The target is a family I36 peptidase inhibitor from Pilimelia terevasa.

Target sequence: MSVRRPLSTLVAVTTAATGLAFAIAAPATANAPSSHSPATAKAAGSIHVYPLTGFNGPGAWLQGNVNQCTYVGDDWNDKVRSARLEREGQVELWENYNCTGYSITVDRTGYNSIGTWVSAFRPR

Starting antibody Fv, numbered sequentially along each chain (H: heavy, L: light; target residues take no prefix): VH: QVQLVQSGPEVKKPGTSMKISCKASGFTFSDYYIQWVRQARGQRLEWIGWINADSGNTNYAQKFQERVTITRDMSTSTAYMELSSLRSEDTAVYYCAANPKNTPGFLYWGQGTLVTVSS VL: DIQMTQSPSSLSASVGDRVTITCRASQSISSLLNWYQQKPGRAPKLLIYAVSSLQSGVPSRFSGSGSGTDFTLTISSLQPEDFATYYCQQVRQDPRTFGQGTKLEIK

The predicted pose of the binder on its target:
């Protein structure tokens, strides 16, 4: 059992912006020829996730639709360690693929320390 | 029609490398992960690794980390898995499989490629 | 690595029987468990993903349940085409591990 809900992991911290698989892969590989416009920090349904606590490491923007439960993808399953928004709004992070079980709600303050249990998100 | 078509069977000597192709059709390749799984005769399925077809990011089981390379070619919608330093224990049927970015189940499977490693 | 243990390893049953196969994870995998059917010489076929989501085109006699560490695949009325080996798979963390399989044979 590696998934727990320690109260100490719910410390909230501030936010930043958007980009899906682009931010994880393309900037880290340099010269990624992106003709796509990444989702902006203000895009509804976006959340900035990071692989290390404290909003550190090569983060990514996950983009979903408001009120729709969305899997974080194989890249980010069990790998989100901090997350925040760069906009007003809320995004739920859920333990289970179908947005059930344990959850936290992330806003601009963000969470600077999240356990390795996140599998889905739902923008509100 | 969705298909994953793999390259044909191979017979290899120990210490050599093999490379299997997995050509996808009937879906938008960049919206999927390509998974690699093997099955030795009479054994359970064993996961090797995945590639994000869009970004090219990979992750491998630690057991294979030093010997496996998974790549893809976006222009041909084809993934590749290369396994080096082959041993007799690597004799197995190798499968590619695909799952959408939003779904964790391995939905589409290739037909399998038998790789035999023998002296 | 998360180890997946299926029970039973083999099972004999008759057409029309209700069959239950269980899968246990060595640690919690929440709801990130898939079920596959495999016939000899064929690639696996996805039946159920995320514990209980029935894949399109899979007959409704297949169902899944469970949470945490204990999961069940049920076939409500066994048909001749259901004789196969069944595997569970956790996708909570890499490496994505499979159970050892349950071989379902005609009685």
């Amino acid at each position: 059992m590696s998934v727990r809900r320690p109260l100490s992991t719910l410390v909230a911290v501030t936010t930043a912006a958007t980009g899906l698989a682009f931010a994880i892969a393309a900037p880290a590989t340099a010269n990624a020829p992106s003709s796509h416009s990444p989702a902006t920090a203000k895009a509804a349904g976006s959340i900035h996730v990071y692989p290390l606590t404290g909003f550190n490491g090569p983060g990514a923007w996950l983009q979903g639709n408001v009120n729709q439960c969305t899997y974080v993808g194989d890249d980010w399953n069990d790998k989100v360690r901090s997350a925040r928004l760069e906009r007003e709004g809320q995004v739920e992070l859920w333990e289970n693929y179908n947005c059930t079980g344990y959850s936290i709600t992330v806003d601009r303050t963000g969470y600077n320390s999240i356990g390795t249990w996140v599998s889905a998100f739902r923008p509100r | 029609q969705v298909q994953l078509v793999q390259s044909g069977p191979e017979v290899k000597k120990p210490g050599t490398s093999m490379k299997i192709s997995c050509k996808a059709s009937g879906f938008t390749f960049s919206d999927y992960y390509i998974q690699w799984v093997r099955q030795a005769r009479g054994q359970r399925l064993e996961w090797i690794g995945w590639i994000n077809a869009d970004s090219g990011n990979t992750n491998y089981a630690q057991k294979f980390q030093e010997r496996v390379t998974i790549t893809r070619d976006m222009s041909t919608s084809t993934a590749y898995m290369e396994l080096s330093s082959l041993r007799s224990e690597d004799t197995a049927v190798y499968y590619c499989a695909a799952n959408p970015k939003n779904t964790p189940g391995f939905l589409y499977w290739g037909q399998g490629t038998l790789v035999t490693v023998s002296s | 690595d998360i180890q997946m243990t299926q029970s039973p390893s083999s099972l004999s049953a008759s057409v029309g029987d209700r069959v239950t196969i269980t899968c246990r994870a060595s640690q919690s995998i929440s709801s990130l468990l898939n079920w596959y059917q495999q016939k000899p010489g064929r690639a696996p076929k996805l039946l159920i993903y995320a514990v209980s989501s029935l894949q399109s085109g899979v007959p409704s006699r297949f169902s899944g349940s469970g949470s945490g560490t204990d999961f069940t695949l049920t076939i409500s009325s066994l048909q001749p085409e259901d004789f196969a080996t069944y595997y569970c798979q956790q996708v909570r963390q890499d490496p994505r591990t499979f159970g050892q399989g349950t071989k379902l044979e005609i009685k």

All structures and binding effects here are computed, and only experiments could confirm them.

The first mutant combines H:Y33→P in CDR-H1 with L:S31→T in CDR-L1. The tyrosine lies against G73, D74 and D75, hydrogen bonding to both aspartate backbones and the D75 side chain, while the serine bonds to N96. Predicted affinity falls steeply, and the starting design remains the current lead. No reliable pose emerges. Losing the aromatic ring is a plausible cause, though the threonine may contribute.

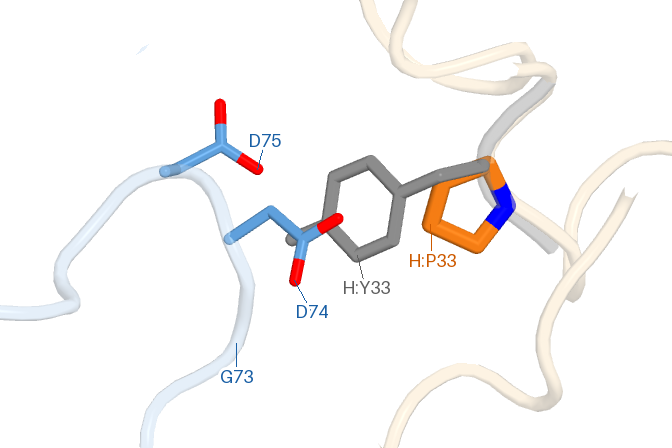
H:Y33→P on the starting pose near G73, D74 and D75, with the old side chain gray, the new one orange and target residues blue. Here and below, any dashes link polar atoms that lie close in one sampled model; the text counts only contacts that most of the models share.

L:A50→G removes a CDR-L2 methyl group that rests on Y97. The modelled interaction gets stronger, and this mutant becomes the current lead. Glycine only grazes Y97. L:L32 now meets N96 and L:R92 adds a hydrogen bond to N77, while L:S31 loses its side-chain contacts with N96. Extra room beside Y97 may let the light chain settle more comfortably.

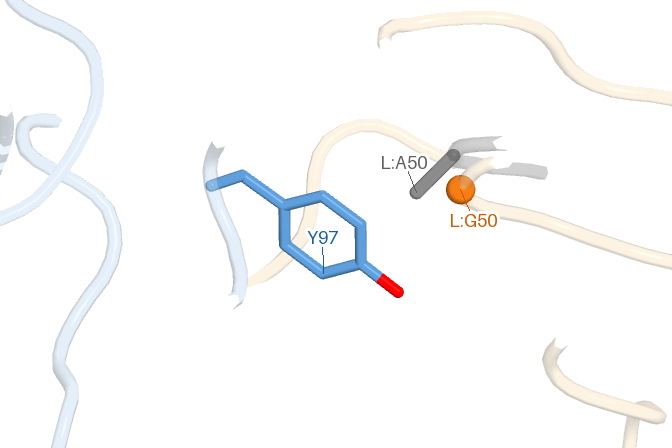
L:A50→G beside Y97.

Next, H:K101→I changes a CDR-H3 residue that brushes Y71 and G73, and L:S30→N replaces a CDR-L1 serine hydrogen bonded to E95. The calculation favors the pair, and both are carried forward. Isoleucine stays peripheral, but in a shifted pose the asparagine bonds to S119 and the backbones of E95 and W117, and its own backbone pairs with that of Y97. L:L32 also comes to lie against Y71 and Y97. The amide's longer reach and ability to donate and accept hydrogen bonds offer a likely explanation, although neither substitution is tested alone.

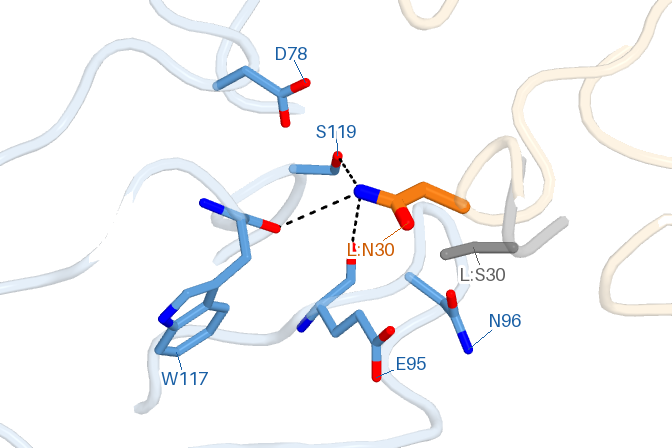
L:S30→N near E95, W117 and S119, with the earlier binder laid onto the new pose.

L:R92→K alters a CDR-L3 arginine that forms a salt bridge with D78 and bonds to N77 through its backbone. The result is a poorer predicted binder. Lysine keeps both interactions, but the complex adopts a different pose. These contacts do not explain the loss, which suggests that positive charge alone is not enough here.

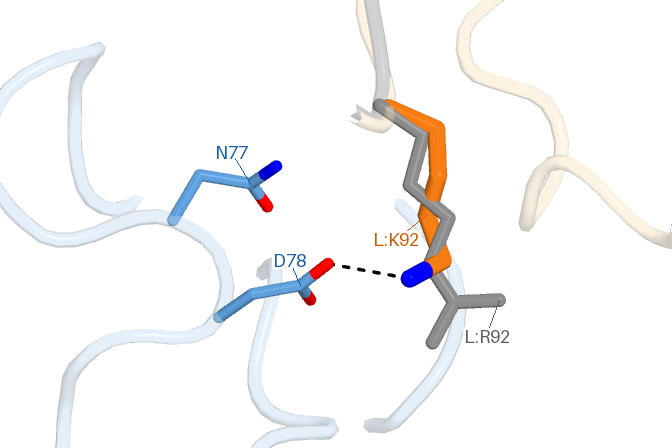
L:R92→K near N77 and D78, with the earlier binder laid onto the new pose.

L:R92→F revisits that partner of D78, together with L:S31→G at a serine now only skimming N96, Y97 and N98. By the model, this mutant is less likely to bind. Phenylalanine retains the backbone bond to N77 but loses the salt bridge and packing with D78, and glycine has just a faint contact with Y97. An uncharged ring probably suits the aspartate poorly, though the glycine could share responsibility.

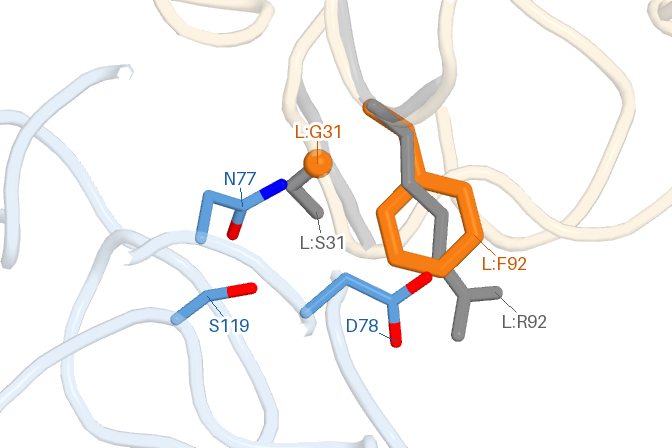
L:R92→F and L:S31→G, with N77, D78 and S119 drawn and the earlier binder laid onto the new pose.

H:W50→Y replaces a CDR-H2 tryptophan lying against D74 and D75, while L:S31→H changes the same lightly engaged serine. Predicted affinity rises, and both substitutions enter the current lead. The tyrosine still packs against D74 and adds hydrogen bonds to both aspartate backbones and the D75 side chain. Histidine reaches N96 and N98, bonding to the latter. As the pose adjusts, H:N57 gains a bond to the D75 side chain and H:Y33 loses one. Both new rings combine packing with polar contacts, so either or both could account for the gain.

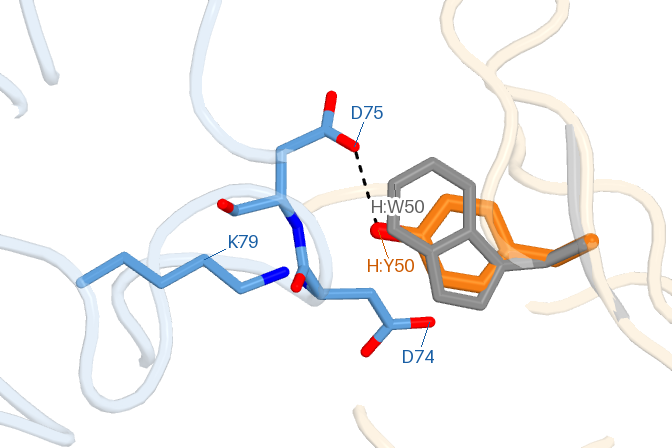
H:W50→Y near D74, D75 and K79, with the earlier binder laid onto the new pose.

L:N30→P and L:G50→A come together, the first at the asparagine linking E95, Y97, W117 and S119, the second at the glycine beside Y97. The modelled interaction gets much weaker. Proline has neither a polar side chain nor a backbone NH, and makes none of the asparagine's hydrogen bonds. Alanine presses on Y97 again, and L:H31 lets go of N98. The lost bonds and the restored methyl group probably both count against it.

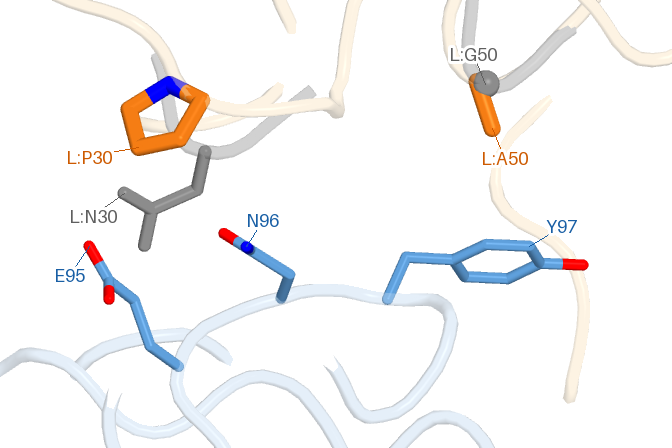
L:N30→P and L:G50→A near E95, N96 and Y97, with the earlier binder laid onto the new pose.

H:Y33→E puts an acid in place of the ring that covers G73, D74 and D75 and bonds to the aspartate backbones. It is strongly disfavored by the calculation. Glutamate keeps a bond to the D74 backbone but brings negative charge close to both aspartates, and the bond from H:N99 to D74 disappears. Repulsion likely compounds the loss of the ring.

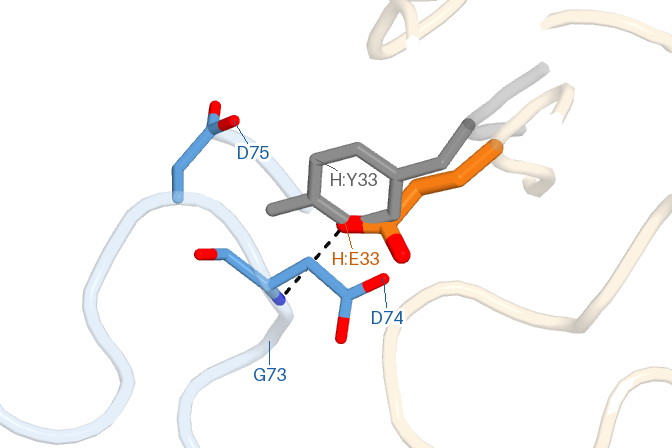
H:Y33→E facing G73, D74 and D75.

Another mutant joins H:Y33→W, at the same aspartate-facing tyrosine, with L:N30→M, at the asparagine bonded to E95, Y97, W117 and S119. It is far less likely to bind, according to the model, which finds no trustworthy pose. Tryptophan may be too bulky, and methionine cannot reproduce the amide's hydrogen bonds, but their effects cannot be separated.

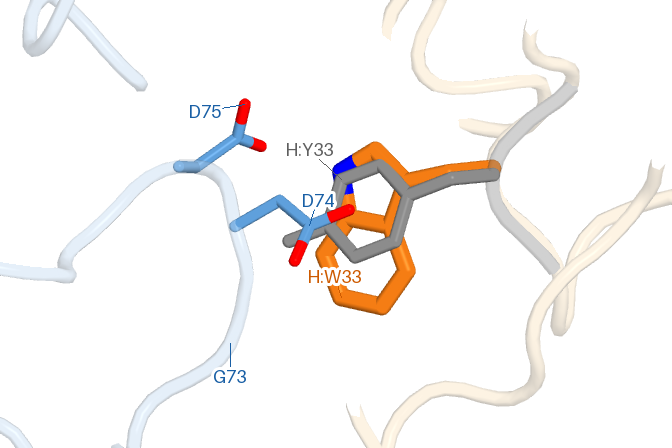
H:Y33→W on the current lead's pose near G73, D74 and D75.

L:Y49→E, in the framework, and L:G50→K introduce opposite charges at two positions that only graze Y97. Predicted affinity falls sharply. Glutamate stays marginal, whereas lysine packs against Y97 and bonds to it through its own backbone. The pose moves and L:D94 gains a salt bridge with K79, but L:N30 loses its bonds to Y97 and W117, and H:Y50 its bond to the D75 backbone. Filling the space beside Y97 may displace more valuable contacts, though the glutamate's part is unknown.

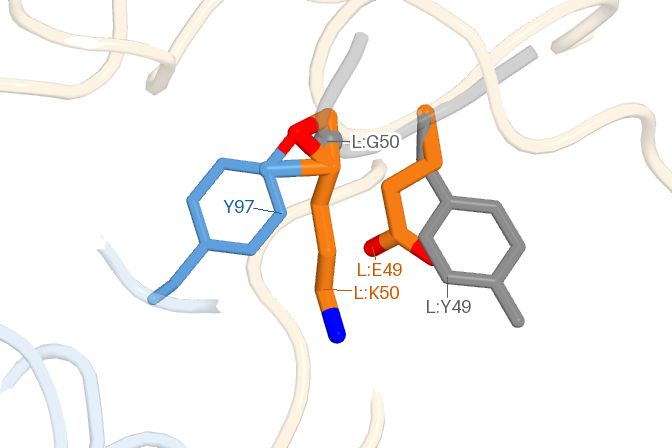
L:G50→K and L:Y49→E beside Y97.

H:N57→Y changes a CDR-H2 asparagine hydrogen bonded to D75, and H:P104→T changes a CDR-H3 proline resting on Y71 and Y97. Together they give a poorer predicted binder. The new tyrosine touches D75 without bonding to it. Threonine keeps both aromatic neighbors, and H:T103 gains a bond to Y97. The cost could come from the missing bond to D75, from losing proline's rigidity, or from both.

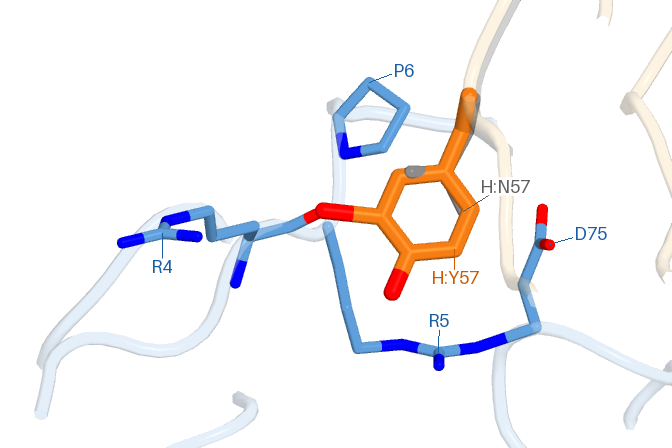
H:N57→Y with R4, R5, P6 and D75 drawn and the earlier binder laid onto the new pose.

H:Y33→F removes just the hydroxyl from the tyrosine that bonds to the D74 and D75 backbones. Predicted affinity is essentially unchanged, and the current lead keeps its tyrosine. Phenylalanine packs against both aspartates without those hydrogen bonds. H:N102 picks up a bond to the Y71 backbone, while H:Y50 drops one to the D75 backbone. The six-membered ring appears to matter more than its hydroxyl.

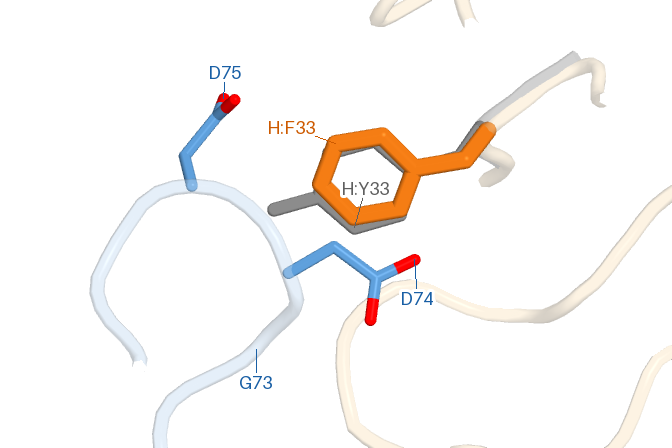
H:Y33→F against G73, D74 and D75.

H:N99→M replaces a CDR-H3 amide that hydrogen bonds to D74. The modelled interaction gets weaker. Methionine packs against Y71 and D74 but makes no such bond, and L:R96 no longer packs against D74. This enclosed carboxylate seems to need a polar partner more than added hydrophobic contact.

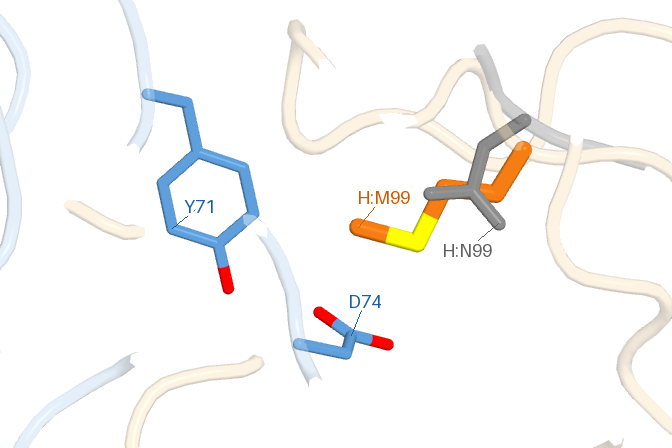
H:N99→M near Y71 and D74, with the earlier binder laid onto the new pose.

L:G50→L adds a branched side chain where glycine scarcely meets Y97. The calculation disfavors it heavily and yields no dependable pose. Because this substitution stands alone, it supports the inference that there is little room for a side chain here.

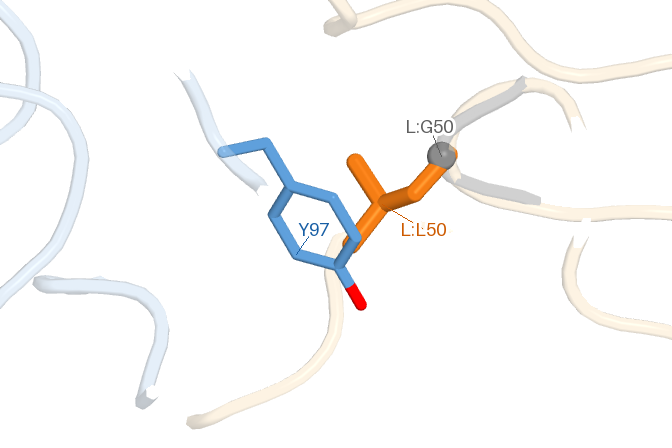
L:G50→L on the current lead's pose beside Y97.

H:Y33→D replaces the ring over G73, D74 and D75, accompanied by L:G50→A at the glycine next to Y97. The mutant is a much poorer predicted binder, again without a credible pose. Aspartate would presumably meet the same repulsion as glutamate, and the alanine reverses an earlier gain, so both may contribute.

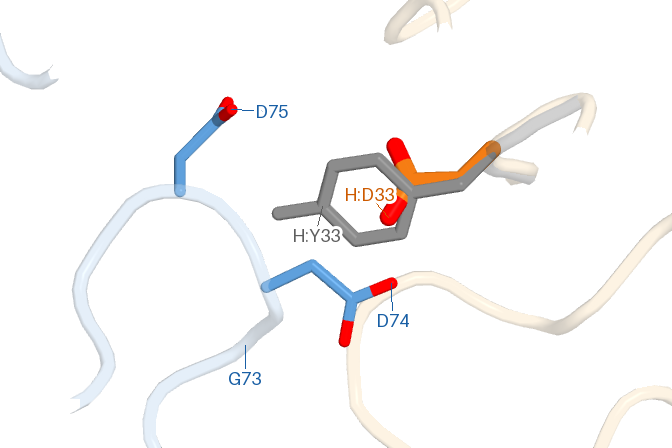
H:Y33→D on the current lead's pose near G73, D74 and D75.

L:L32→R changes a CDR-L1 leucine that lies against Y71 and Y97. Predicted affinity falls a long way. Arginine leaves those rings, forming a salt bridge with D78 and hydrogen bonds to S119 and the E95 and W117 backbones. L:N30 meanwhile loses its hold on E95 and Y97. The arginine seems to compete for partners that were already served while giving up useful hydrophobic packing.

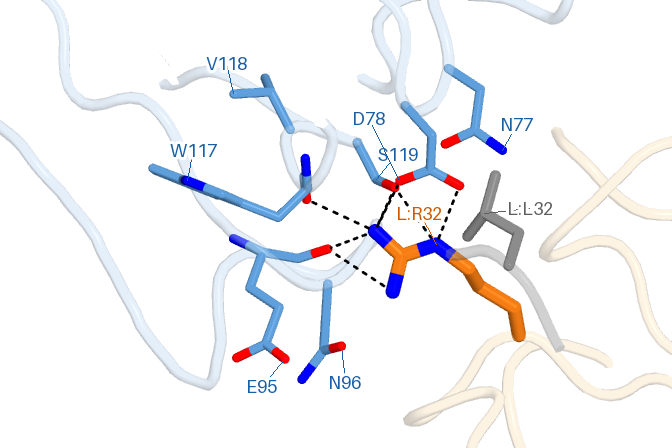
L:L32→R near D78, E95, W117 and S119.

The best design overall is the lead established by the sixth mutant. It carries H:W50→Y, H:K101→I, L:S30→N, L:S31→H and L:A50→G, and is a far better predicted binder than the start, with a confidently modelled interface.

Final sequences: VH: QVQLVQSGPEVKKPGTSMKISCKASGFTFSDYYIQWVRQARGQRLEWIGYINADSGNTNYAQKFQERVTITRDMSTSTAYMELSSLRSEDTAVYYCAANPINTPGFLYWGQGTLVTVSS VL: DIQMTQSPSSLSASVGDRVTITCRASQSINHLLNWYQQKPGRAPKLLIYGVSSLQSGVPSRFSGSGSGTDFTLTISSLQPEDFATYYCQQVRQDPRTFGQGTKLEIK

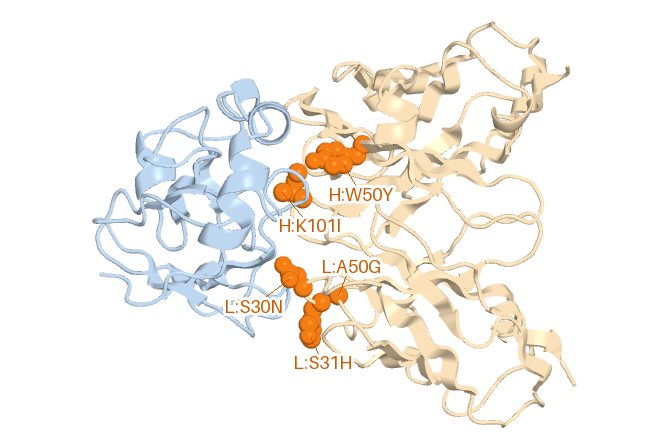
The whole final complex, with the target pale blue, the binder pale orange and side chains that differ from the start as orange spheres.

The predictions favor surrounding the target's D74 and D75 with hydrogen-bond donors and aromatic rings. H:Q35, H:N52, H:N57 and H:N99 supply amides, H:Y50 adds a ring and a hydroxyl, and L:R96 forms a salt bridge with D74. H:33 does best as tyrosine or phenylalanine. At D78, the calculation prefers arginine to lysine at L:92.

Around the target's Y71 and Y97, it favors compact hydrophobic packing from L:L32 and H:P104, with glycine leaving room at L:50. The neighboring polar surface appears to suit asparagine at L:30, reaching E95, W117 and S119, and histidine at L:31, reaching N96 and N98, although each arrived alongside another substitution.

The predictions argue against acids at H:33, side chains at L:50, and nonpolar replacements for the amides at H:99 and L:30. A new salt bridge is also unlikely to help if it displaces packing and hydrogen bonds already in place.